Biochemist: Our target is a fungal SGNH hydrolase-type esterase domain-containing protein: MVKIVNLGSSFSAGPGIAPQINKAASRSGANYAHLLAERLNTDLTDLSVSGCTLLNITETPQVAGGQTFAPQIEGVPEDADIVLILGGGNDMSYIGGLFMEHTWLISAYSLMSRLKGTPLPDMSRPADEEEVIKRYGKALDAIHAKAPRARVIVVEYLTLLGPDTKPMTDVPFDAERLKHHQGVATRLQKATGKAVESRSEWCELVPMAELSQGHAIGSKEPWVFGCTAMEQLTGKTWYHPNGEGMKAVAKVLYERIAKTSKL

The starting design is an 88-residue minibinder: MSEDEIMSELFEELQDLIMEIIDVVDEKGGKLPEEDVDLVEKVFNKFFRIVERGFFYIPDDDDDFVVSLESLERLVSEAKELLERLKR

Predicted starting complex, target first:
Amino acid sequence: MVKIVNLGSSFSAGPGIAPQINKAASRSGANYAHLLAERLNTDLTDLSVSGCTLLNITETPQVAGGQTFAPQIEGVPEDADIVLILGGGNDMSYIGGLFMEHTWLISAYSLMSRLKGTPLPDMSRPADEEEVIKRYGKALDAIHAKAPRARVIVVEYLTLLGPDTKPMTDVPFDAERLKHHQGVATRLQKATGKAVESRSEWCELVPMAELSQGHAIGSKEPWVFGCTAMEQLTGKTWYHPNGEGMKAVAKVLYERIAKTSKL
Amino acid sequence: MSEDEIMSELFEELQDLIMEIIDVVDEKGGKLPEEDVDLVEKVFNKFFRIVERGFFYIPDDDDDFVVSLESLERLVSEAKELLERLKR
Repeated sequence: MVKIVNLGSSFSAGPGIAPQINKAASRSGANYAHLLAERLNTDLTDLSVSGCTLLNITETPQVAGGQTFAPQIEGVPEDADIVLILGGGNDMSYIGGLFMEHTWLISAYSLMSRLKGTPLPDMSRPADEEEVIKRYGKALDAIHAKAPRARVIVVEYLTLLGPDTKPMTDVPFDAERLKHHQGVATRLQKATGKAVESRSEWCELVPMAELSQGHAIGSKEPWVFGCTAMEQLTGKTWYHPNGEGMKAVAKVLYERIAKTSKL
Repeated sequence: MSEDEIMSELFEELQDLIMEIIDVVDEKGGKLPEEDVDLVEKVFNKFFRIVERGFFYIPDDDDDFVVSLESLERLVSEAKELLERLKR
């Protein structure tokens, strides 16, 4: 039986997608790793935790949802056949930067901090492209050292802000801010690609940034949640993959594995 | 008007009320009697539960909280009452 391991952050874990099977990690039983494992009829070790950085994969415990998660690499078995990984967005504050455009939210947290001492959201200085290349490289090398026979498959972040995304309509910021956030996504994509390129003998890339461009916020068939009031009120996680996006990633992974695997 | 449209408008109104409350507290020098701090916390925690359910899980004893039109109307009403109280 093929052993699949899933590592990564919220775009892998699937916050806002029912059913949630680990509330502290905001991990969905319908994320792309679970959909893939079901289709392949195999066991899955899903270590994804929403909010993780690449450092949380390799060396730093993560506190999320009132729980401390060990570095995800510690859960990777030596006999893993396939290791999926998606990360780097939180390192670059990609999603955090998008939330900062919603000033009412930050102002509300700030008031409660001033009145009650409630902790503010962590707004650490974002890692640049070079730092993300280093962190991703360390994560990939750690996976390869721990599971040397594993096929390592890096999944890119889905495109949030695509050609159909209308500034001040689909998102609460203008075209200049839209370009800024698209720039962050581009740097993340480049860093991810460079880390994989130098390890191409055992590591491969699933190019979801390109494949999802027509399914971004504002498109007719989005693969991501936007930032609407109704999404917020129904527990959909803004700026994250929706159920159709998870199905799309799983389909691409399945086709790649089935086409080239001797499973 | 559809229920979704009504709820969306109420959520936007709630955001505006939250900002007005912040402005009033700032006009008071960022200080309130402890009773008023508790009322602000009560309203803001309900607001945070709505906002944070879609971002990350925050464990508490109210795991079955469901955002409905009725609950959103109550929260908007509570925010209005709090704002009026703080302005006096």

How does it sit?

Structural biologist: Its first two helices lie against the target's helical stretch from Trp104 to Lys116 and a second patch around Gln232 and Leu233. The contact is largely hydrophobic, with salt bridges at the edges. All the structures and binding outcomes we discuss are computed, not measured.

Biochemist: I'm tempted to drop the first trial, F11W/M19A. Would I miss a better binder?

Structural biologist: No, predicted binding declines. Binder Trp11 keeps Phe11's contacts with target Ala229 and Leu233 but loses Trp104 and Gln232. Ala19 is too short to reach target Trp104 and Ser107 as methionine does. Poorer coverage of Trp104 may be the cost, though either mutation could be responsible.

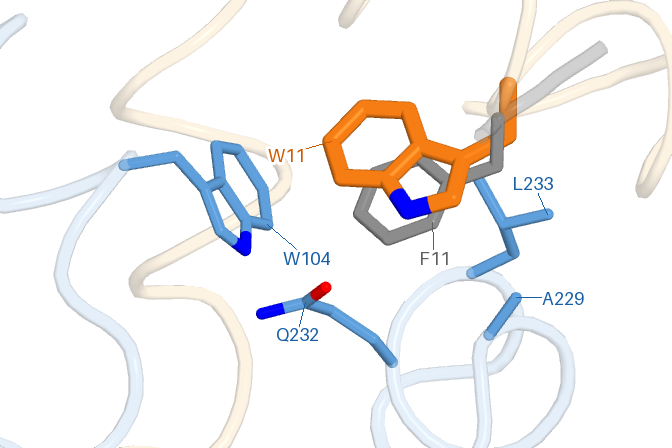
F11W beside target Trp104, Ala229, Gln232 and Leu233, with the old side chain gray, the new one orange and target residues blue. Dashes in these pictures mark polar contacts in a single prediction; the text goes by what most predictions agree on, which may be fewer bonds.

Biochemist: Would you expect F55M/F56V to loosen the hold?

Structural biologist: No, the predicted hold is about unchanged. Binder Met55 stays on target Phe99 and trades Gln232 and Trp238 for Leu105, apparently an even exchange. Binder Phe56 only grazes target Tyr109, so valine has little to lose. The starting design remains the baseline.

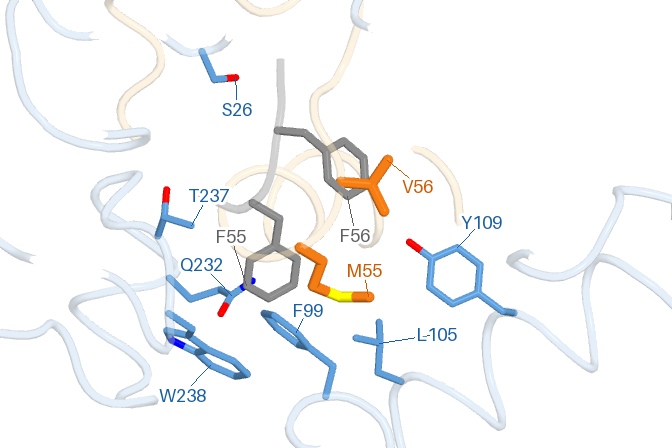
F55M/F56V near target Phe99, Leu105, Tyr109, Gln232 and Trp238.

Biochemist: Does E12L/F55M strengthen binding?

Structural biologist: Yes, in the prediction, and it becomes the baseline. Here the binder's flexible Met55 fits against target Phe99, Leu105 and Trp238, and binder Phe48 also reaches Leu105, although some backbone hydrogen bonds disappear. Position 12 has no lasting target contact as either residue, so any contribution is probably indirect. Since F55M also appears in a neutral pair, I can't credit it alone.

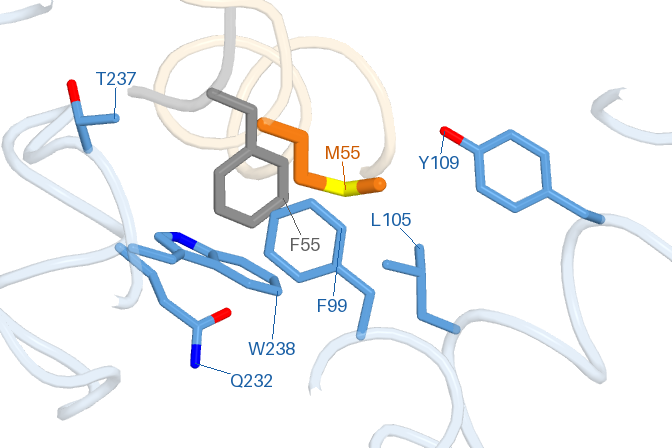
F55M among target Phe99, Leu105, Tyr109 and Trp238.

Biochemist: If we swap in R53G/L72M, does the binder hold on any differently?

Structural biologist: Yes, it is predicted to lose much of its hold. Binder Arg53 hydrogen-bonds to the backbone of target Leu233 and rests on Gly235; glycine does neither and may destabilize the helix. Binder Met72 still touches Leu233, as leucine does, but that doesn't clear it of blame.

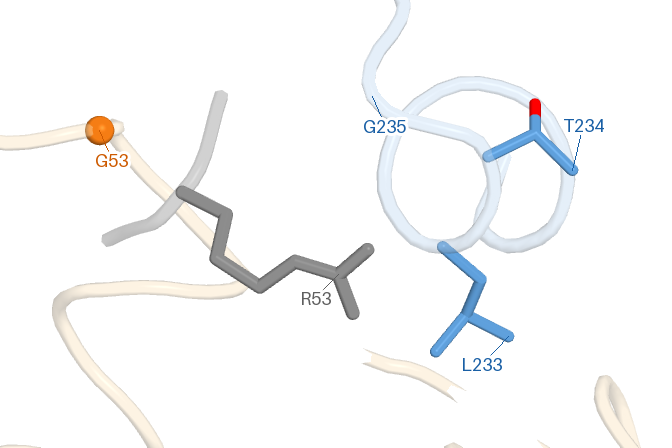
R53G beside target Leu233, Thr234 and Gly235.

Biochemist: Characterise the effect of Q15D/L72H.

Structural biologist: Very unfavourable in the prediction, with no reliable placement of the binder, so the new contacts are unknown. In the baseline, binder Gln15 lies on target Trp104, and binder Leu72 on target Leu233. A short, charged aspartate and a polar histidine may suit those hydrophobic partners poorly.

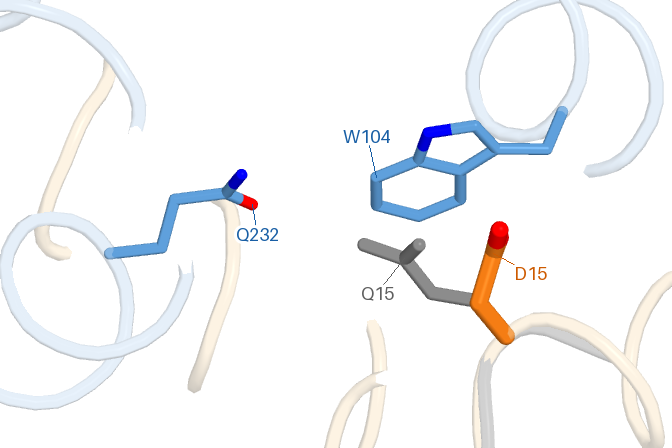
Q15D laid onto the earlier design's pose, near target Trp104 and Gln232.

Biochemist: I'm tempted to leave out E41V/F48Y. Would that cost us a better binder?

Structural biologist: No, computed binding falls. Binder Val41 still touches target Met112 and Lys116 but cannot form glutamate's salt bridge to the lysine. Binder Tyr48 adds hydrogen bonds to the backbone of target Ala108 and Tyr109, yet loses Leu105. The new bonds seem not to repay the losses.

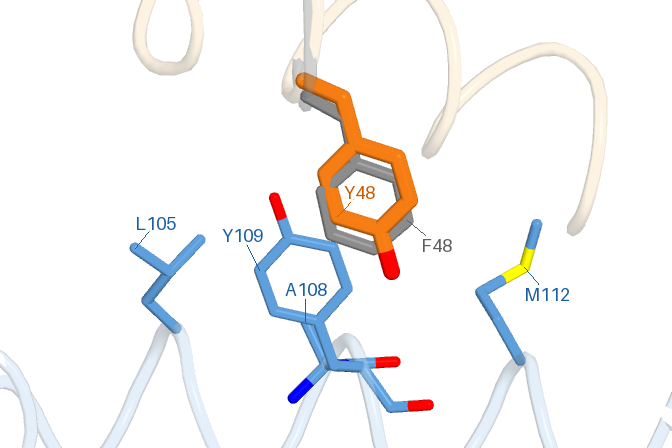
F48Y against target Leu105, Ala108, Tyr109 and Met112.

Biochemist: Would you expect I22V/Y57F to weaken the grip?

Structural biologist: No, the modelled grip is much the same, so we keep the baseline. The smaller binder Val22 gives up target Ala108 but retains Ser107 and Leu111. Binder Phe57 covers the same surface as tyrosine, including target Pro15 and His240, without the backbone hydrogen bond to Ser26. The hydroxyl looks dispensable.

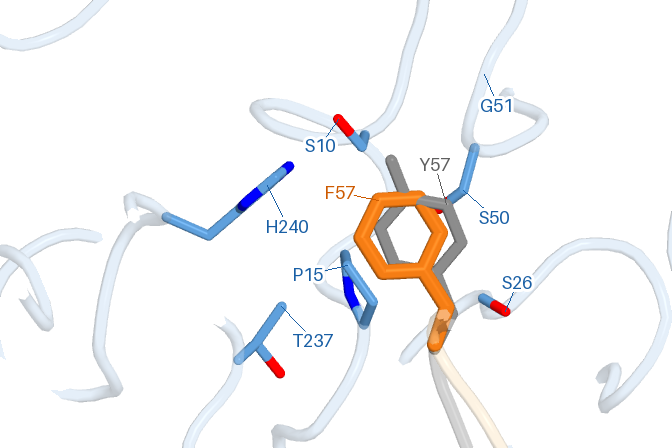
Y57F near target Ser10, Pro15, Ser26, Thr237 and His240.

Biochemist: Does D38F/R53K strengthen the hold?

Structural biologist: No, predicted binding stays roughly where it was, and the baseline stands. Binder Phe38 loses aspartate's salt bridge to target Lys116, perhaps cheaply because binder Glu41 also pairs with that lysine. Binder Lys53 keeps target Gly235 without the hydrogen bond to Leu233. So that bond alone is unlikely to explain the result with glycine; a long, positive, helix-friendly side chain may be enough.

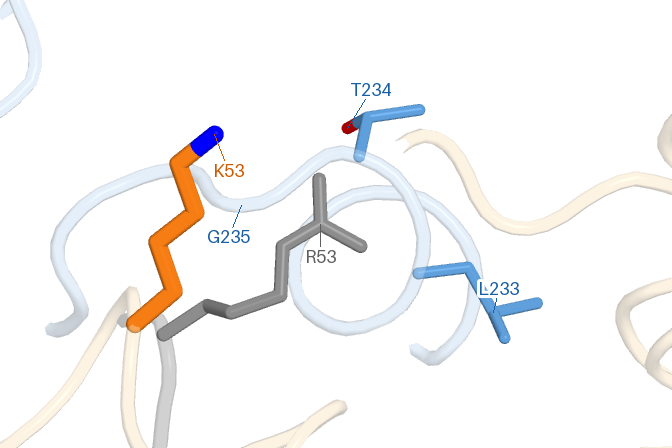
R53K beside target Leu233, Thr234 and Gly235.

Biochemist: Does swapping in M19V/V51Y make any difference?

Structural biologist: Yes, the predicted hold is far weaker. Binder Val19 scarcely reaches target Trp104, where methionine rests. Binder Tyr51 keeps target Leu105 and Trp238 and gains Gln232, but leaves Trp104 too. Binder Met7 and Ile50 also come off target Leu233. I suspect the bulky ring disturbs the fit while both mutations uncover the tryptophan.

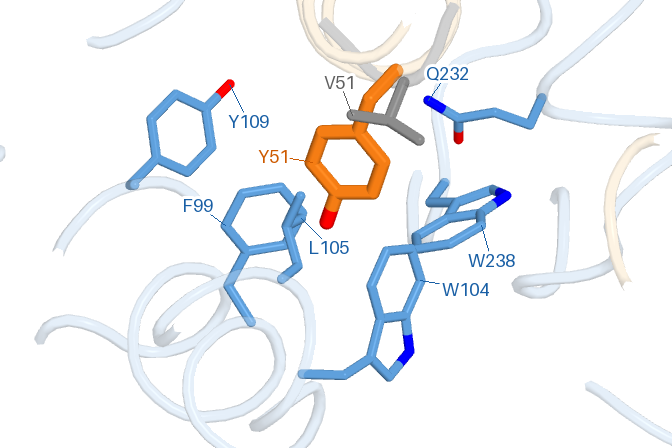
V51Y among target Trp104, Leu105, Gln232 and Trp238.

Biochemist: How would you characterise F47R/D62N?

Structural biologist: Strongly unfavourable for predicted binding. Binder Phe47 lies against target Trp104, whereas arginine only brushes Leu105 and Gln232. The binder shifts, and its Val51 loses target Leu105 and Trp238. Neither residue at binder position 62 makes a steady contact, so a charge in the hydrophobic centre is the likelier cause.

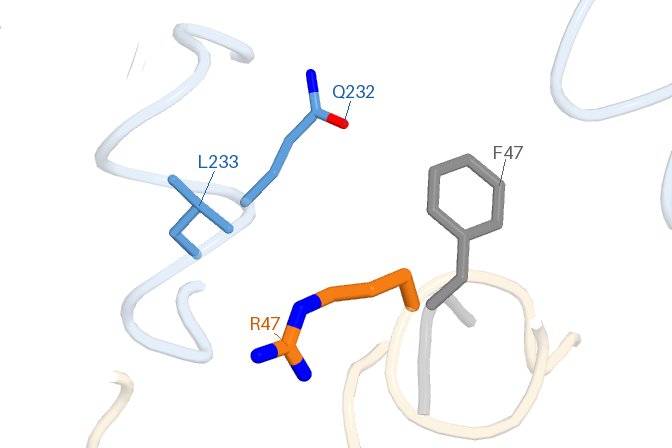
F47R near target Gln232 and Leu233, with the old binder laid onto the new pose.

Biochemist: I'm inclined to drop G30L/F44S. Would I be missing a better binder?

Structural biologist: No, predicted binding drops sharply. Binder Phe44 spans target Ala108, Leu111 and Met112, while the small, polar serine just skims Leu111 and Leu115, probably leaving a hydrophobic gap. Binder Gly30 has only a glancing contact with target Leu115, and leucine makes no steady one here.

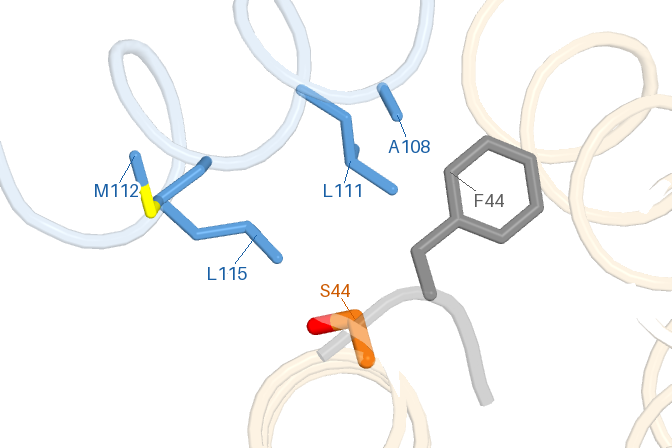
F44S facing target Ala108, Leu111, Met112 and Leu115.

Biochemist: Would you expect F11W/F47A to loosen the hold?

Structural biologist: No, it tightens the predicted hold and becomes the baseline. Binder Trp11 keeps target Ala229, Gln232 and Leu233, adds Trp104, and hydrogen-bonds to Gln232. Binder Ala47 still touches Trp104, binder Ile18 now joins it, and binder Gln15 gains a hydrogen bond to Gln232. Shrinking position 47 plausibly makes room for the larger ring, which could explain why F11W sits differently in the first trial. Neither mutation is tested alone.

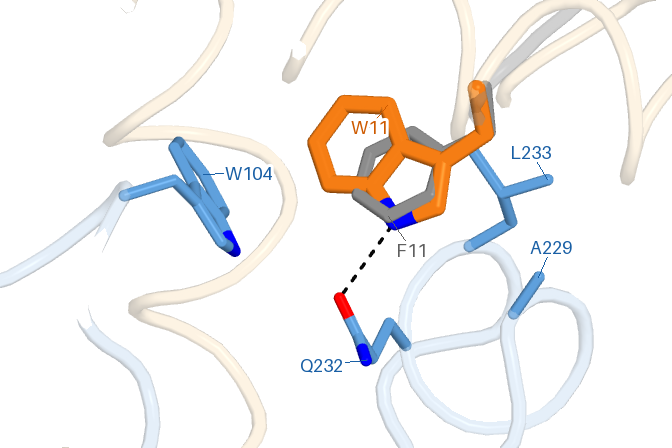
F11W with target Trp104, Ala229, Gln232 and Leu233.

Biochemist: Does Q15R/F48W strengthen binding?

Structural biologist: No, it is predicted to weaken. Binder Arg15 stays on target Trp104 but loses glutamine's hydrogen bonds to it and to Gln232. Binder Trp48 keeps target Leu105 and Tyr109 but loses Ala108 and Met112. Both larger replacements at 48 shed contacts, suggesting phenylalanine is the better fit.

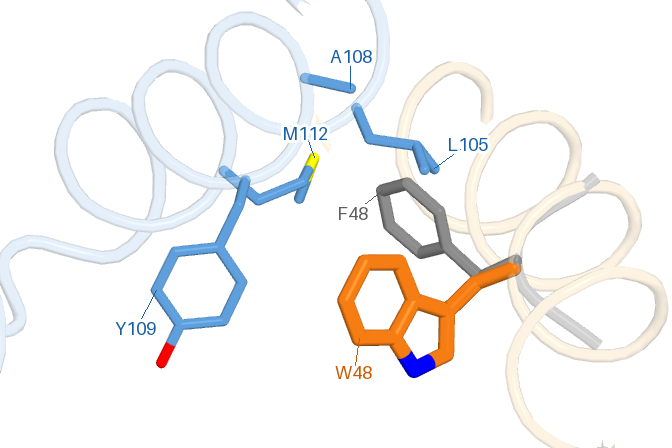
F48W against target Leu105, Ala108, Tyr109 and Met112.

Biochemist: With M7F/M19L swapped in, does it hold on differently?

Structural biologist: Yes, the modelled hold is much weaker. Binder Phe7 adds target Met230 to its Leu233 contact, and binder Leu19 stays on target Trp104. However, binder Trp11 and Gln15 lose their hydrogen bonds to target Gln232, and Trp11 leaves Leu233. The new ring may crowd Trp11, though every pair replacing Met19 also fares worse.

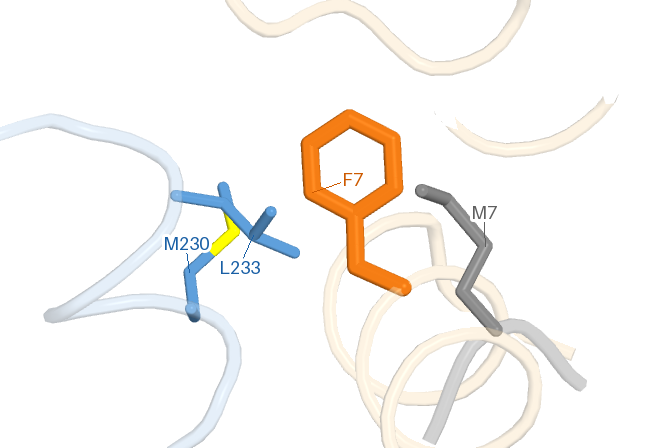
M7F beside target Met230 and Leu233.

Biochemist: Characterise the effect of D26E/G30L.

Structural biologist: Neutral in the prediction, so it isn't carried forward. Binder Glu26 preserves aspartate's salt bridge to target Arg114. Binder Leu30 now lies on target Arg114 and Leu115 without evident benefit. Its tolerance here points to F44S as the main problem in the earlier pair.

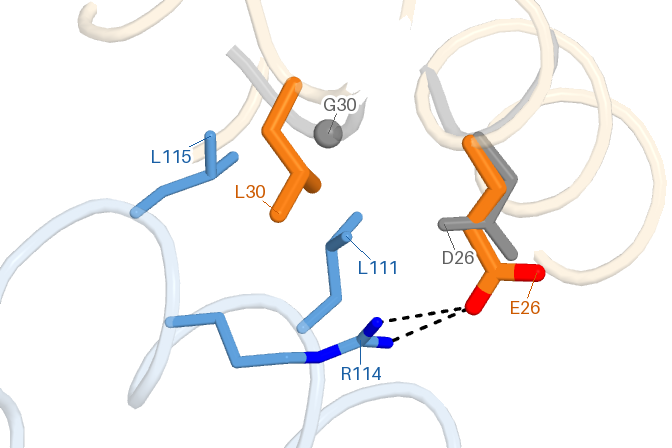
G30L and D26E near target Leu111, Arg114 and Leu115.

Biochemist: Which design comes out best?

Structural biologist: The one carrying F11W/E12L/F47A/F55M, which is predicted to bind better than the start and has a confidently modelled interface: MSEDEIMSELWLELQDLIMEIIDVVDEKGGKLPEEDVDLVEKVFNKAFRIVERGMFYIPDDDDDFVVSLESLERLVSEAKELLERLKR

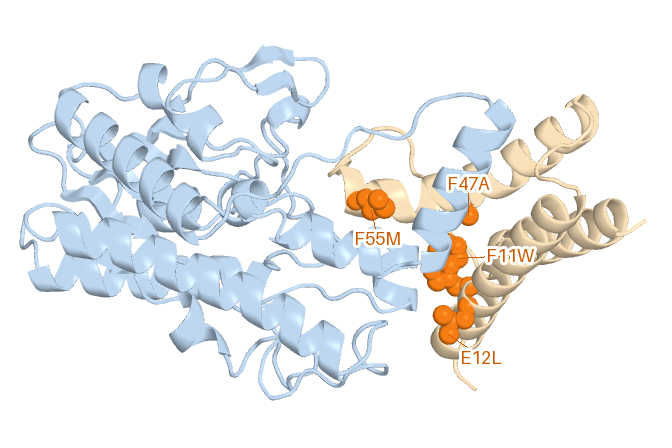
The whole final complex, with the target pale blue, the binder pale orange and side chains that differ from the start as orange spheres.

Biochemist: So what does this target want from a binder?

Structural biologist: The predictions favor close hydrophobic packing around the target's Trp104 and Leu233 and along its helix through Leu115. On the binder, that means tryptophan at 11 paired with alanine at 47, phenylalanines at 44 and 48, a compact valine at 51, methionines at 7, 19 and 55, and leucine at 72. Leu12 comes along with no direct role visible.

They also favor glutamine at binder position 15, joining Trp11 in hydrogen bonding to target Gln232, and arginine or lysine at 53. Acids at 26 and 41 face target Arg114 and Lys116. Binder positions 30, 38, 56 and 57 look more forgiving.

They argue against a charge at 15 or 47, a small polar residue at 44, glycine at 53, and extra bulk at 7, 48 or 51. Because the mutations come in pairs, each preference is an inference, and a larger side chain seems most promising where a neighbour makes room for it.